Designing a helical minibinder against nucleoside 2-deoxyribosyltransferase

This site asks a binder to cover a largely greasy, helical surface while accommodating the acidic and polar groups around it. The target is nucleoside 2-deoxyribosyltransferase from Methanonatronarchaeia, and the binder has 90 residues. Nothing here is measured: the structures are computed, and each edit's effect is inferred from how the predicted interface rates.

Target sequence: MVRIVVCGSLDFTREIGKIRKSLLKMGFEVVVPKTSRDVLDGELSLERVLAEKQSGEIVGRAREVDPLNYYYREIMDSDCVLVLNLDKDGVEGYVGGNTLIEMGFAYVLDKEIYLWKDVPDMGYTDEILLMEPEVLGGDLSKLKKEVGDEVGEG

Starting binder: MSLFEEQKRLKEELRRLKSSGGGSRSEFRRVRRELLRVREEVFEKIVKALRRAGNDEAYAAAKALMPKVRAFIAAQDEEEDEEFEEEEKS

Modelled complex:
């Protein structure tokens, strides 16, 4: 069973939920960002989470352990990542700084990287291109359902 | 040669070595190690890009992640060496 980690801004939590449902129906195992999952499961208010993100408080309170360390493990245990790069702040296909780090980590681990929309025109467009992501254009049928020989975590 | 072109060349070479079945084990190991260094260098470029973009929070996070990236690369290199040595002994 192919395991997909969905990467995306907390701003996209509703869209992450829709994509998660679609991927589950397609037979994938799906991981979404911890905070987005908690919102989708009714454990947190989206409005509160976005307010905490703006203030910076979420880093210390929402997870007592390094949140980045948590998602590293999920990416390490996955077959691929799907970056939900929706439009934000006047940028088509926006990729946030944290998402860029997650892409970079996936790339180091030799995981397949999928983008929802085209590579954005941002200050780090070139770095995204270096990782050679596959652009879905909203077409989930392009996702590979079977994993060939993969370098697992040891 | 750009990093992009170097990565492409190395990936083609690795595929060729795997499909030949009889390729040099030392050449396979060399190409694999070069690809690992390319991946590490790409992550270093991401760290620099976040600094360049002025994203202080993401830059700090990426910097903090860098030792884990380097440790993962080293562990991948060691794991491949162990597999190679086991094949030689069997």

Each design is made from and compared with the incumbent, the best-ranked binder up to that point. Edits are always to the binder.

1. Gln76Val changes a helix 3 residue with no lasting hold on the target. Predicted binding is essentially unchanged, so the starting binder remains the incumbent. Valine finds no partner either, which probably explains the indifference, although binder Ala53 loses touch with target Tyr124.

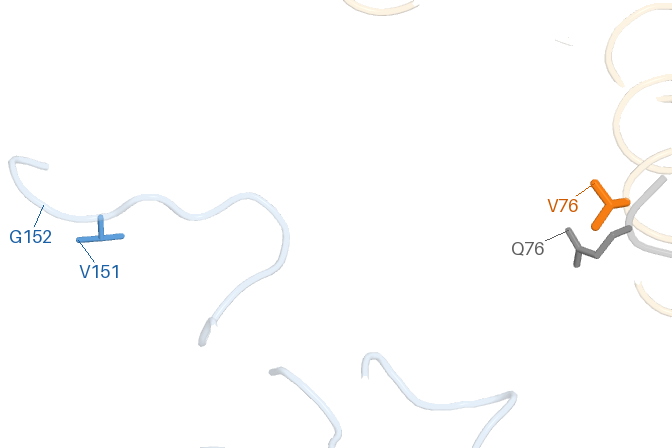
Gln76Val with target Val151 and Gly152; in close-ups the old side chain is gray, the new one orange and target residues blue. The close-ups each come from a single predicted structure, whose polar contacts are dashed; the text counts only contacts that most of the models share.

2. Gln7Glu puts a charge on helix 1, where glutamine hydrogen-bonds to target Tyr107, Glu132 and the Leu130 backbone. The design ranks about level and is not kept. Glutamate still rests against Tyr107, but loses those bonds and sits near the like-charged target Asp110. Binder Lys11 switches its salt bridge from Glu132 to Asp110, perhaps offsetting the repulsion.

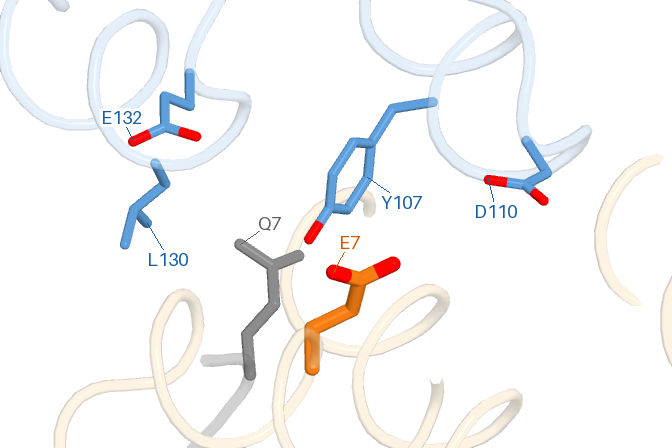
Gln7Glu with target Tyr107, Asp110, Leu130 and Glu132.

3. Ile46His replaces a helix 2 side chain nestled against target Leu100, Glu127 and Met131. The result is a large predicted loss, and isoleucine stays. Histidine reaches the same three residues and even hydrogen-bonds to the Glu127 backbone. That bond presumably cannot pay for placing a flat, polar ring between leucine and methionine.

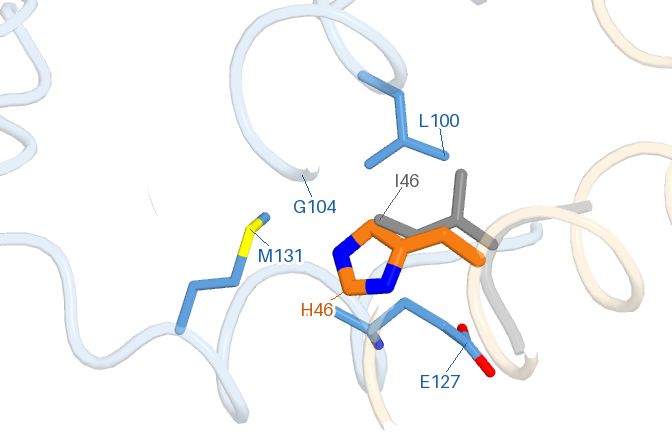
Ile46His with target Leu100, Gly104, Glu127 and Met131.

4. Ile73Phe enlarges a helix 3 residue that leans on target Val108. This design ranks worse and is dropped. Phenylalanine also touches only Val108, so the contacts do not explain the loss; the rigid ring may simply fit less comfortably.

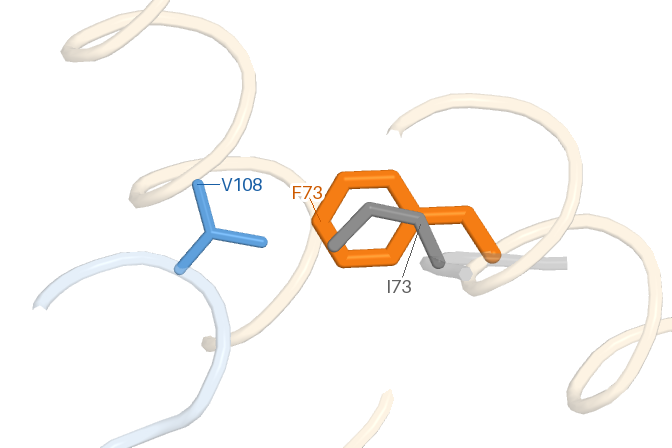
Ile73Phe with target Val108.

5. Arg39Leu removes a helix 2 arginine that lies along target Tyr107, Val108 and Asp110 and forms a salt bridge with the last. Predicted binding is reduced, so the incumbent stands. Leucine retains only Val108, while binder Val42 loses target Leu130 and binder Ile73 loses Val108. The cost could come from the missing arginine contacts or from this wider loosening.

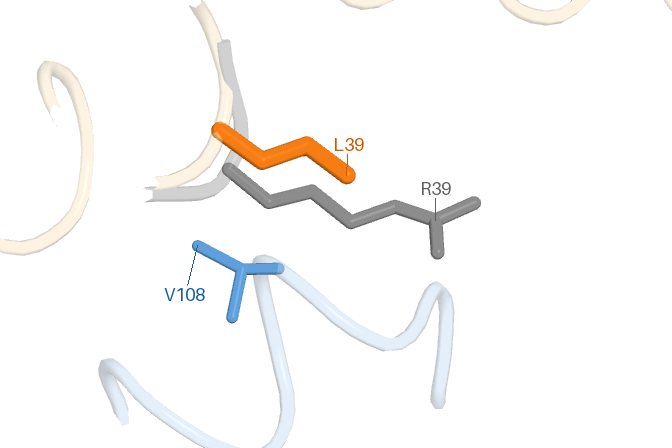
Arg39Leu with target Val108, the old binder overlaid on the new pose.

6. Arg39Ser comes paired with Lys68His, removing the same arginine and a helix 3 lysine that hydrogen-bonds to target Asn69. There is no clear predicted gain or loss, and neither edit is retained. Serine touches only Val108, and histidine has no consistent partner. Unless the edits compensate for each other, the salt bridge is dispensable, and leucine's trouble more likely came from its bulky, greasy shape at a polar edge.

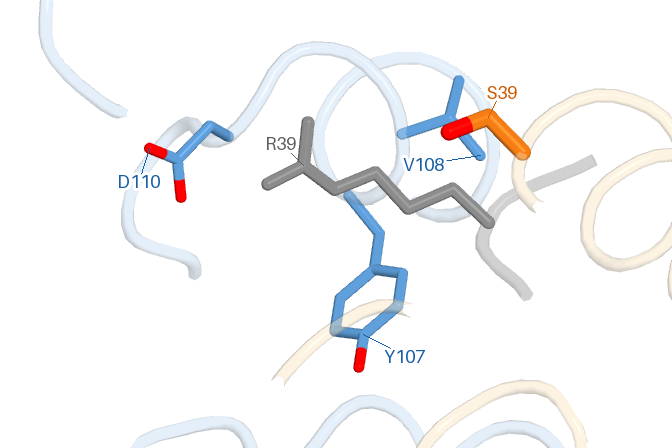
Arg39Ser with target Tyr107, Val108 and Asp110.

7. Phe4Trp and Phe43Tyr alter two aromatics: the first, on helix 1, meets target Leu130 and Glu132, and the second, on helix 2, covers target Ile101, Gly104 and Val108. The pair ranks about even with the incumbent, which stays. Tryptophan keeps both partners, and tyrosine keeps all but Ile101. Both positions seem to accept a somewhat larger ring, at least in combination.

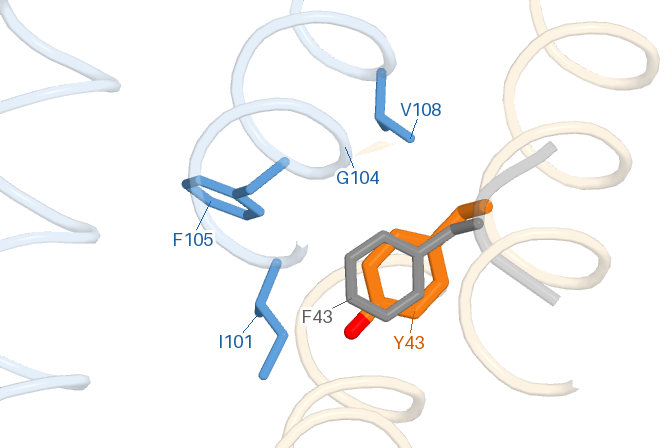
Phe43Tyr with target Ile101, Gly104, Phe105 and Val108.

8. Ile46Asp puts a short acid in place of the isoleucine against target Leu100, Glu127 and Met131. It ranks far worse and is discarded. Aspartate makes no stable contact, and the binder settles in a different position. Burying a carboxylate beside Glu127 should be costly, and together with the histidine result this suggests the spot needs a nonpolar side chain.

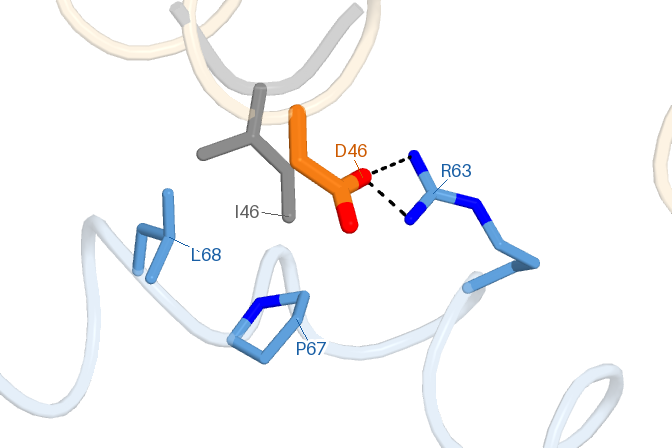
Ile46Asp with target Arg63, Pro67 and Leu68, the old binder overlaid on the new pose.

9. Gln7Val takes away the amide that bonds to target Tyr107, Glu132 and the Leu130 backbone. Predicted binding holds about steady, and the edit is not adopted. Valine only grazes Tyr107 and Glu132. Since glutamate was tolerated too, these hydrogen bonds probably add little over what water would supply.

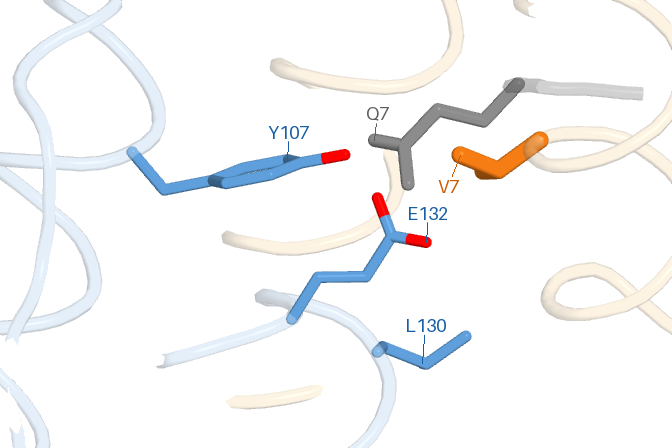
Gln7Val with target Tyr107, Leu130 and Glu132.

10. Leu3Val shortens a residue at the start of helix 1 that touches target Leu130. The ranking hardly moves, leaving the incumbent in place. Valine still reaches Leu130, so a smaller hydrophobe apparently suffices.

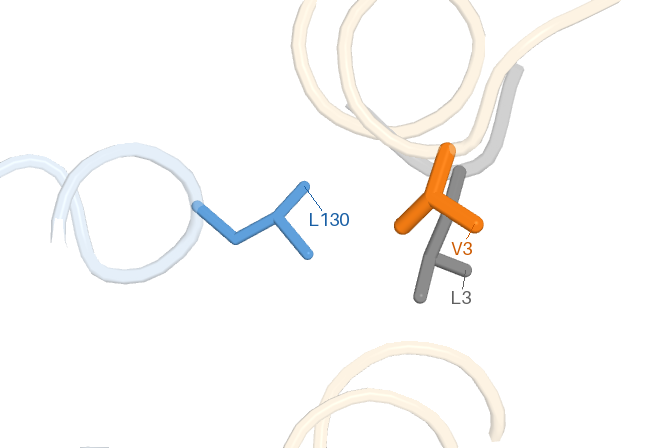
Leu3Val with target Leu130.

11. Ala58Lys lengthens a helix 3 residue that sits against target Gly97. Predicted binding is much the same, and alanine stays. Lysine keeps Gly97 and adds target Asn98, while binder Ala53 loses target Tyr124. There seems to be room for a long side chain, but no net reward.

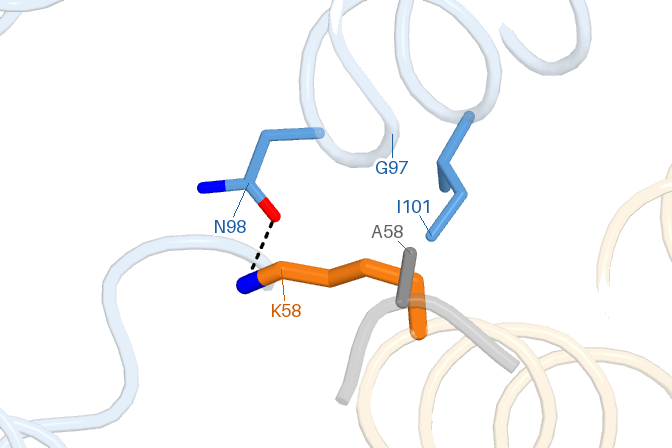
Ala58Lys with target Gly97, Asn98 and Ile101.

12. Phe43Met and Glu79Gln replace the ring over target Ile101, Gly104 and Val108 and neutralize a helix 3 residue that has no regular target partner. The design ranks alongside the incumbent without displacing it. Methionine holds Ile101 and Gly104 but gives up Val108, and glutamine stays unengaged. Position 43 may need hydrophobic bulk more than an aromatic ring as such.

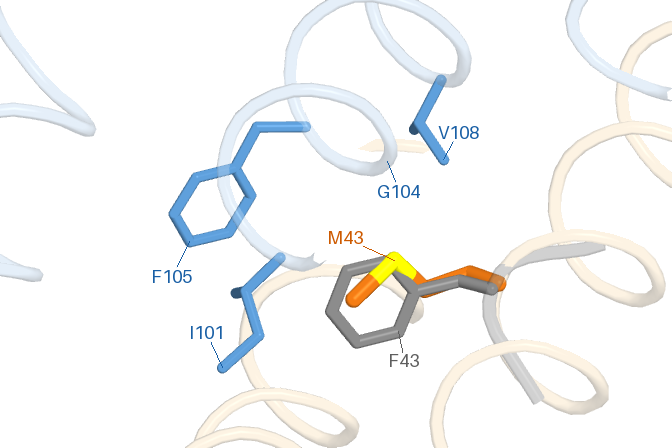
Phe43Met with target Ile101, Gly104, Phe105 and Val108.

13. Arg32Lys exchanges one positive side chain for another on helix 2, at a position without sustained target contact. This brings a predicted gain, and the design becomes the incumbent. Lysine does not engage the target either. Binder Arg39 trades its Asp110 salt bridge for a hydrogen bond to the target's Val108 backbone, but the same trade accompanied Gln7Val without benefit. The contacts leave this gain unexplained.

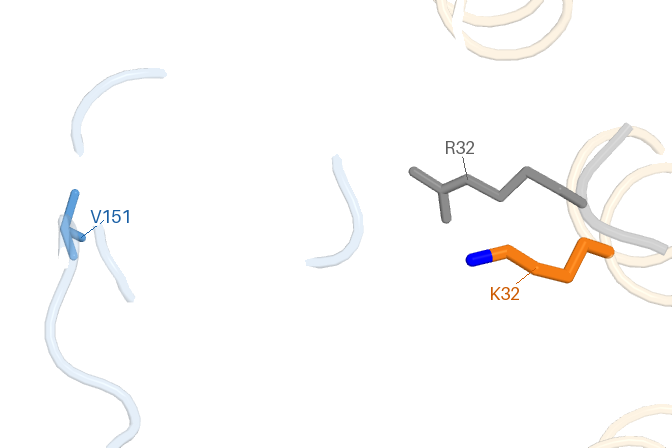
Arg32Lys with target Val151.

14. Gln7His and Ala62Met arrive together. In the incumbent, the glutamine bonds to target Tyr107 and the Leu130 backbone and touches Glu132, while the helix 3 alanine faces target Ile101. Predicted binding is reduced, and both edits are dropped. Histidine touches only Tyr107, methionine reaches target Tyr72 as well as Ile101, and the binder moves, with its Leu3 leaving target Leu130. Given the earlier tolerance at position 7, crowding by methionine is plausible, but neither edit is tested alone.

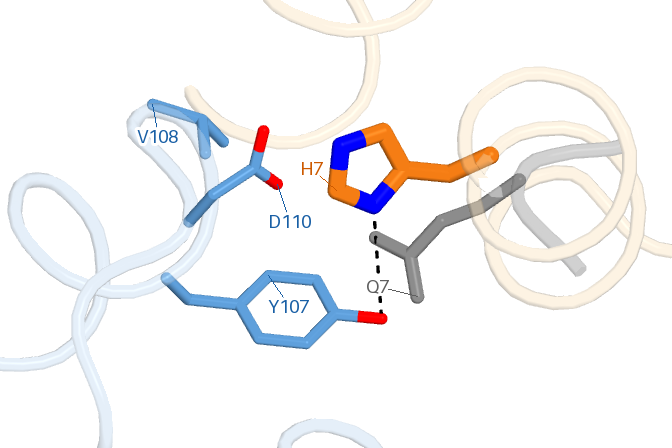
Gln7His with target Tyr107, Val108 and Asp110, the old binder overlaid on the new pose.

15. Ala61Lys extends a helix 3 residue that only brushes target Leu68 and Ile101. No real change in ranking follows, so the edit is left behind. Lysine lies against Leu68 and hydrogen-bonds to target Asn98, and binder Arg39 regains its Asp110 salt bridge. Immobilizing and partly desolvating a lysine may cost about what these contacts return.

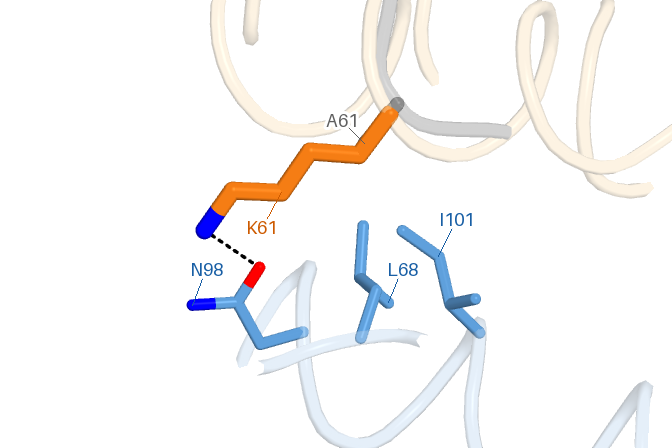
Ala61Lys with target Leu68, Asn98 and Ile101.

16. Phe28Tyr and Leu65His change a helix 2 ring with no persistent target contact and a helix 3 leucine against target Leu68 and Phe105. Predicted binding is improved, and both edits enter the incumbent. Tyrosine remains unengaged, while histidine keeps both of leucine's partners and adds target Asn69. Binder Val42, Phe43 and Lys68 pick up target Met131, Ile101 and Phe105 respectively, though binder Leu50 loses Gly97. A polar ring may suit this border between greasy residues and an amide, but the credit belongs to the pair.

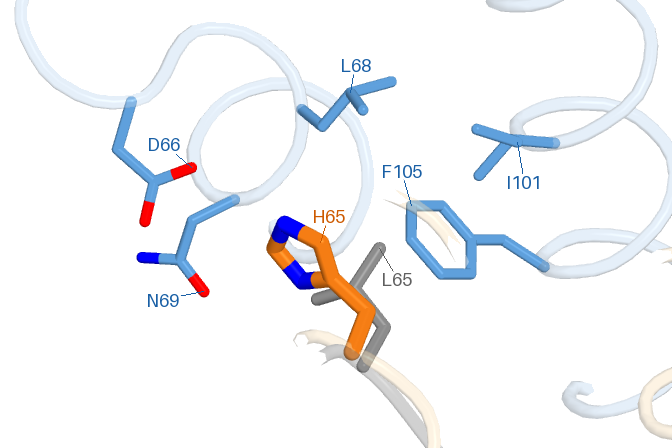
Leu65His with target Asp66, Leu68, Asn69, Ile101 and Phe105.

17. Arg39Lys is combined with Lys68Leu. The arginine currently touches target Tyr107, Val108 and Asp110 and bonds to the Val108 backbone; the lysine bonds to target Asn69 and rests on target Tyr72 and Phe105. Predicted binding is about unchanged, and the incumbent holds. The new lysine preserves the backbone bond and forms a salt bridge with Asp110, whereas leucine keeps only Tyr72. Binder Val42 and Phe43 also shed contacts, so small gains and losses may cancel.

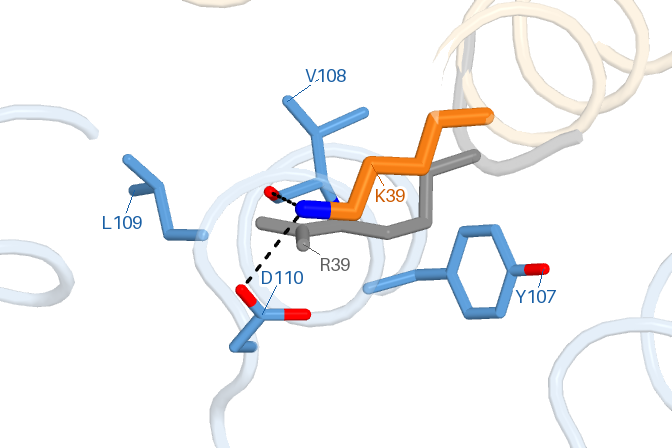
Arg39Lys with target Tyr107, Val108, Leu109 and Asp110.

18. Phe72Tyr adds a hydroxyl to the helix 3 ring lying on target Val108 and Leu109. The design ranks about the same and is not taken forward. Tyrosine keeps both contacts and reaches target Met76, which suggests the shared ring does the useful work.

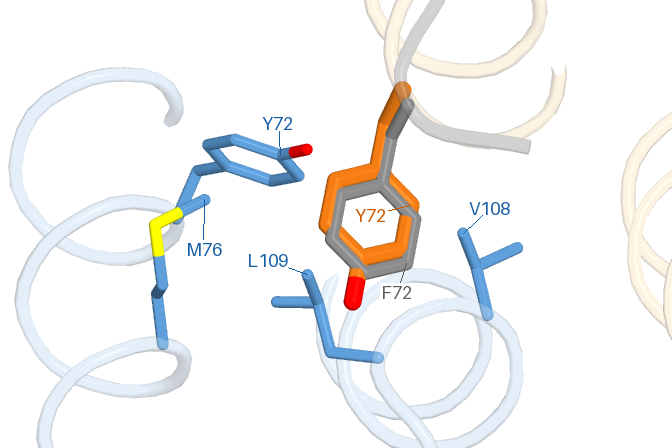
Phe72Tyr with target Tyr72, Met76, Val108 and Leu109.

The best design overall is design 16, carrying Phe28Tyr, Arg32Lys and Leu65His. It ranks better than the starting binder, and its interface is predicted with confidence.

Final binder: MSLFEEQKRLKEELRRLKSSGGGSRSEYRRVKRELLRVREEVFEKIVKALRRAGNDEAYAAAKAHMPKVRAFIAAQDEEEDEEFEEEEKS

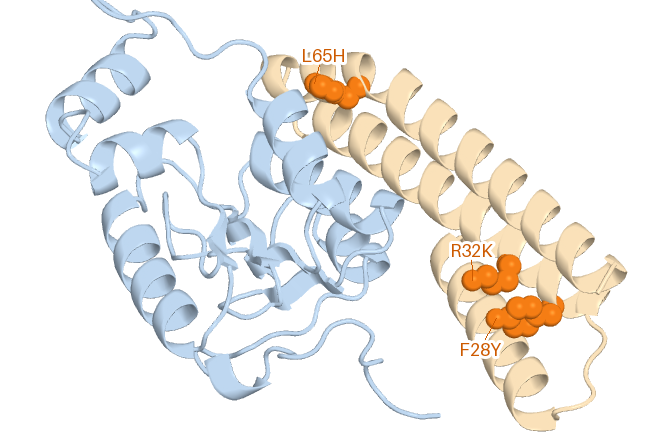
The final complex, with the target pale blue, the binder pale orange and side chains that differ from the start as orange spheres.

The predictions favor a binder whose helices 2 and 3 cover the target's hydrophobic stretch from Leu100 to Leu109, along with Leu130 and Met131. The clearest requirement is at binder position 46, where isoleucine meets target Leu100 and Met131 and both polar replacements bring large predicted losses. Position 43 suits a sizeable hydrophobe over target Ile101 and Gly104, position 72 accepts phenylalanine or tyrosine, and position 73 prefers isoleucine to phenylalanine against target Val108. Binder Val42, Leu50 and Val69 complete this surface, though they go untested.

At the margins, the predictions favor His65 beside target Asn69 and Phe105, in company with Tyr28, and Lys32 for reasons that remain unclear. Position 39 does well with arginine and tolerates lysine or serine in paired edits. Helix 1 is fairly forgiving, and extra lysine contacts from positions 58 and 61 bring no predicted gain. The things to avoid are polarity or charge at 46, leucine at 39, phenylalanine at 73, and the combination of histidine at 7 with methionine at 62.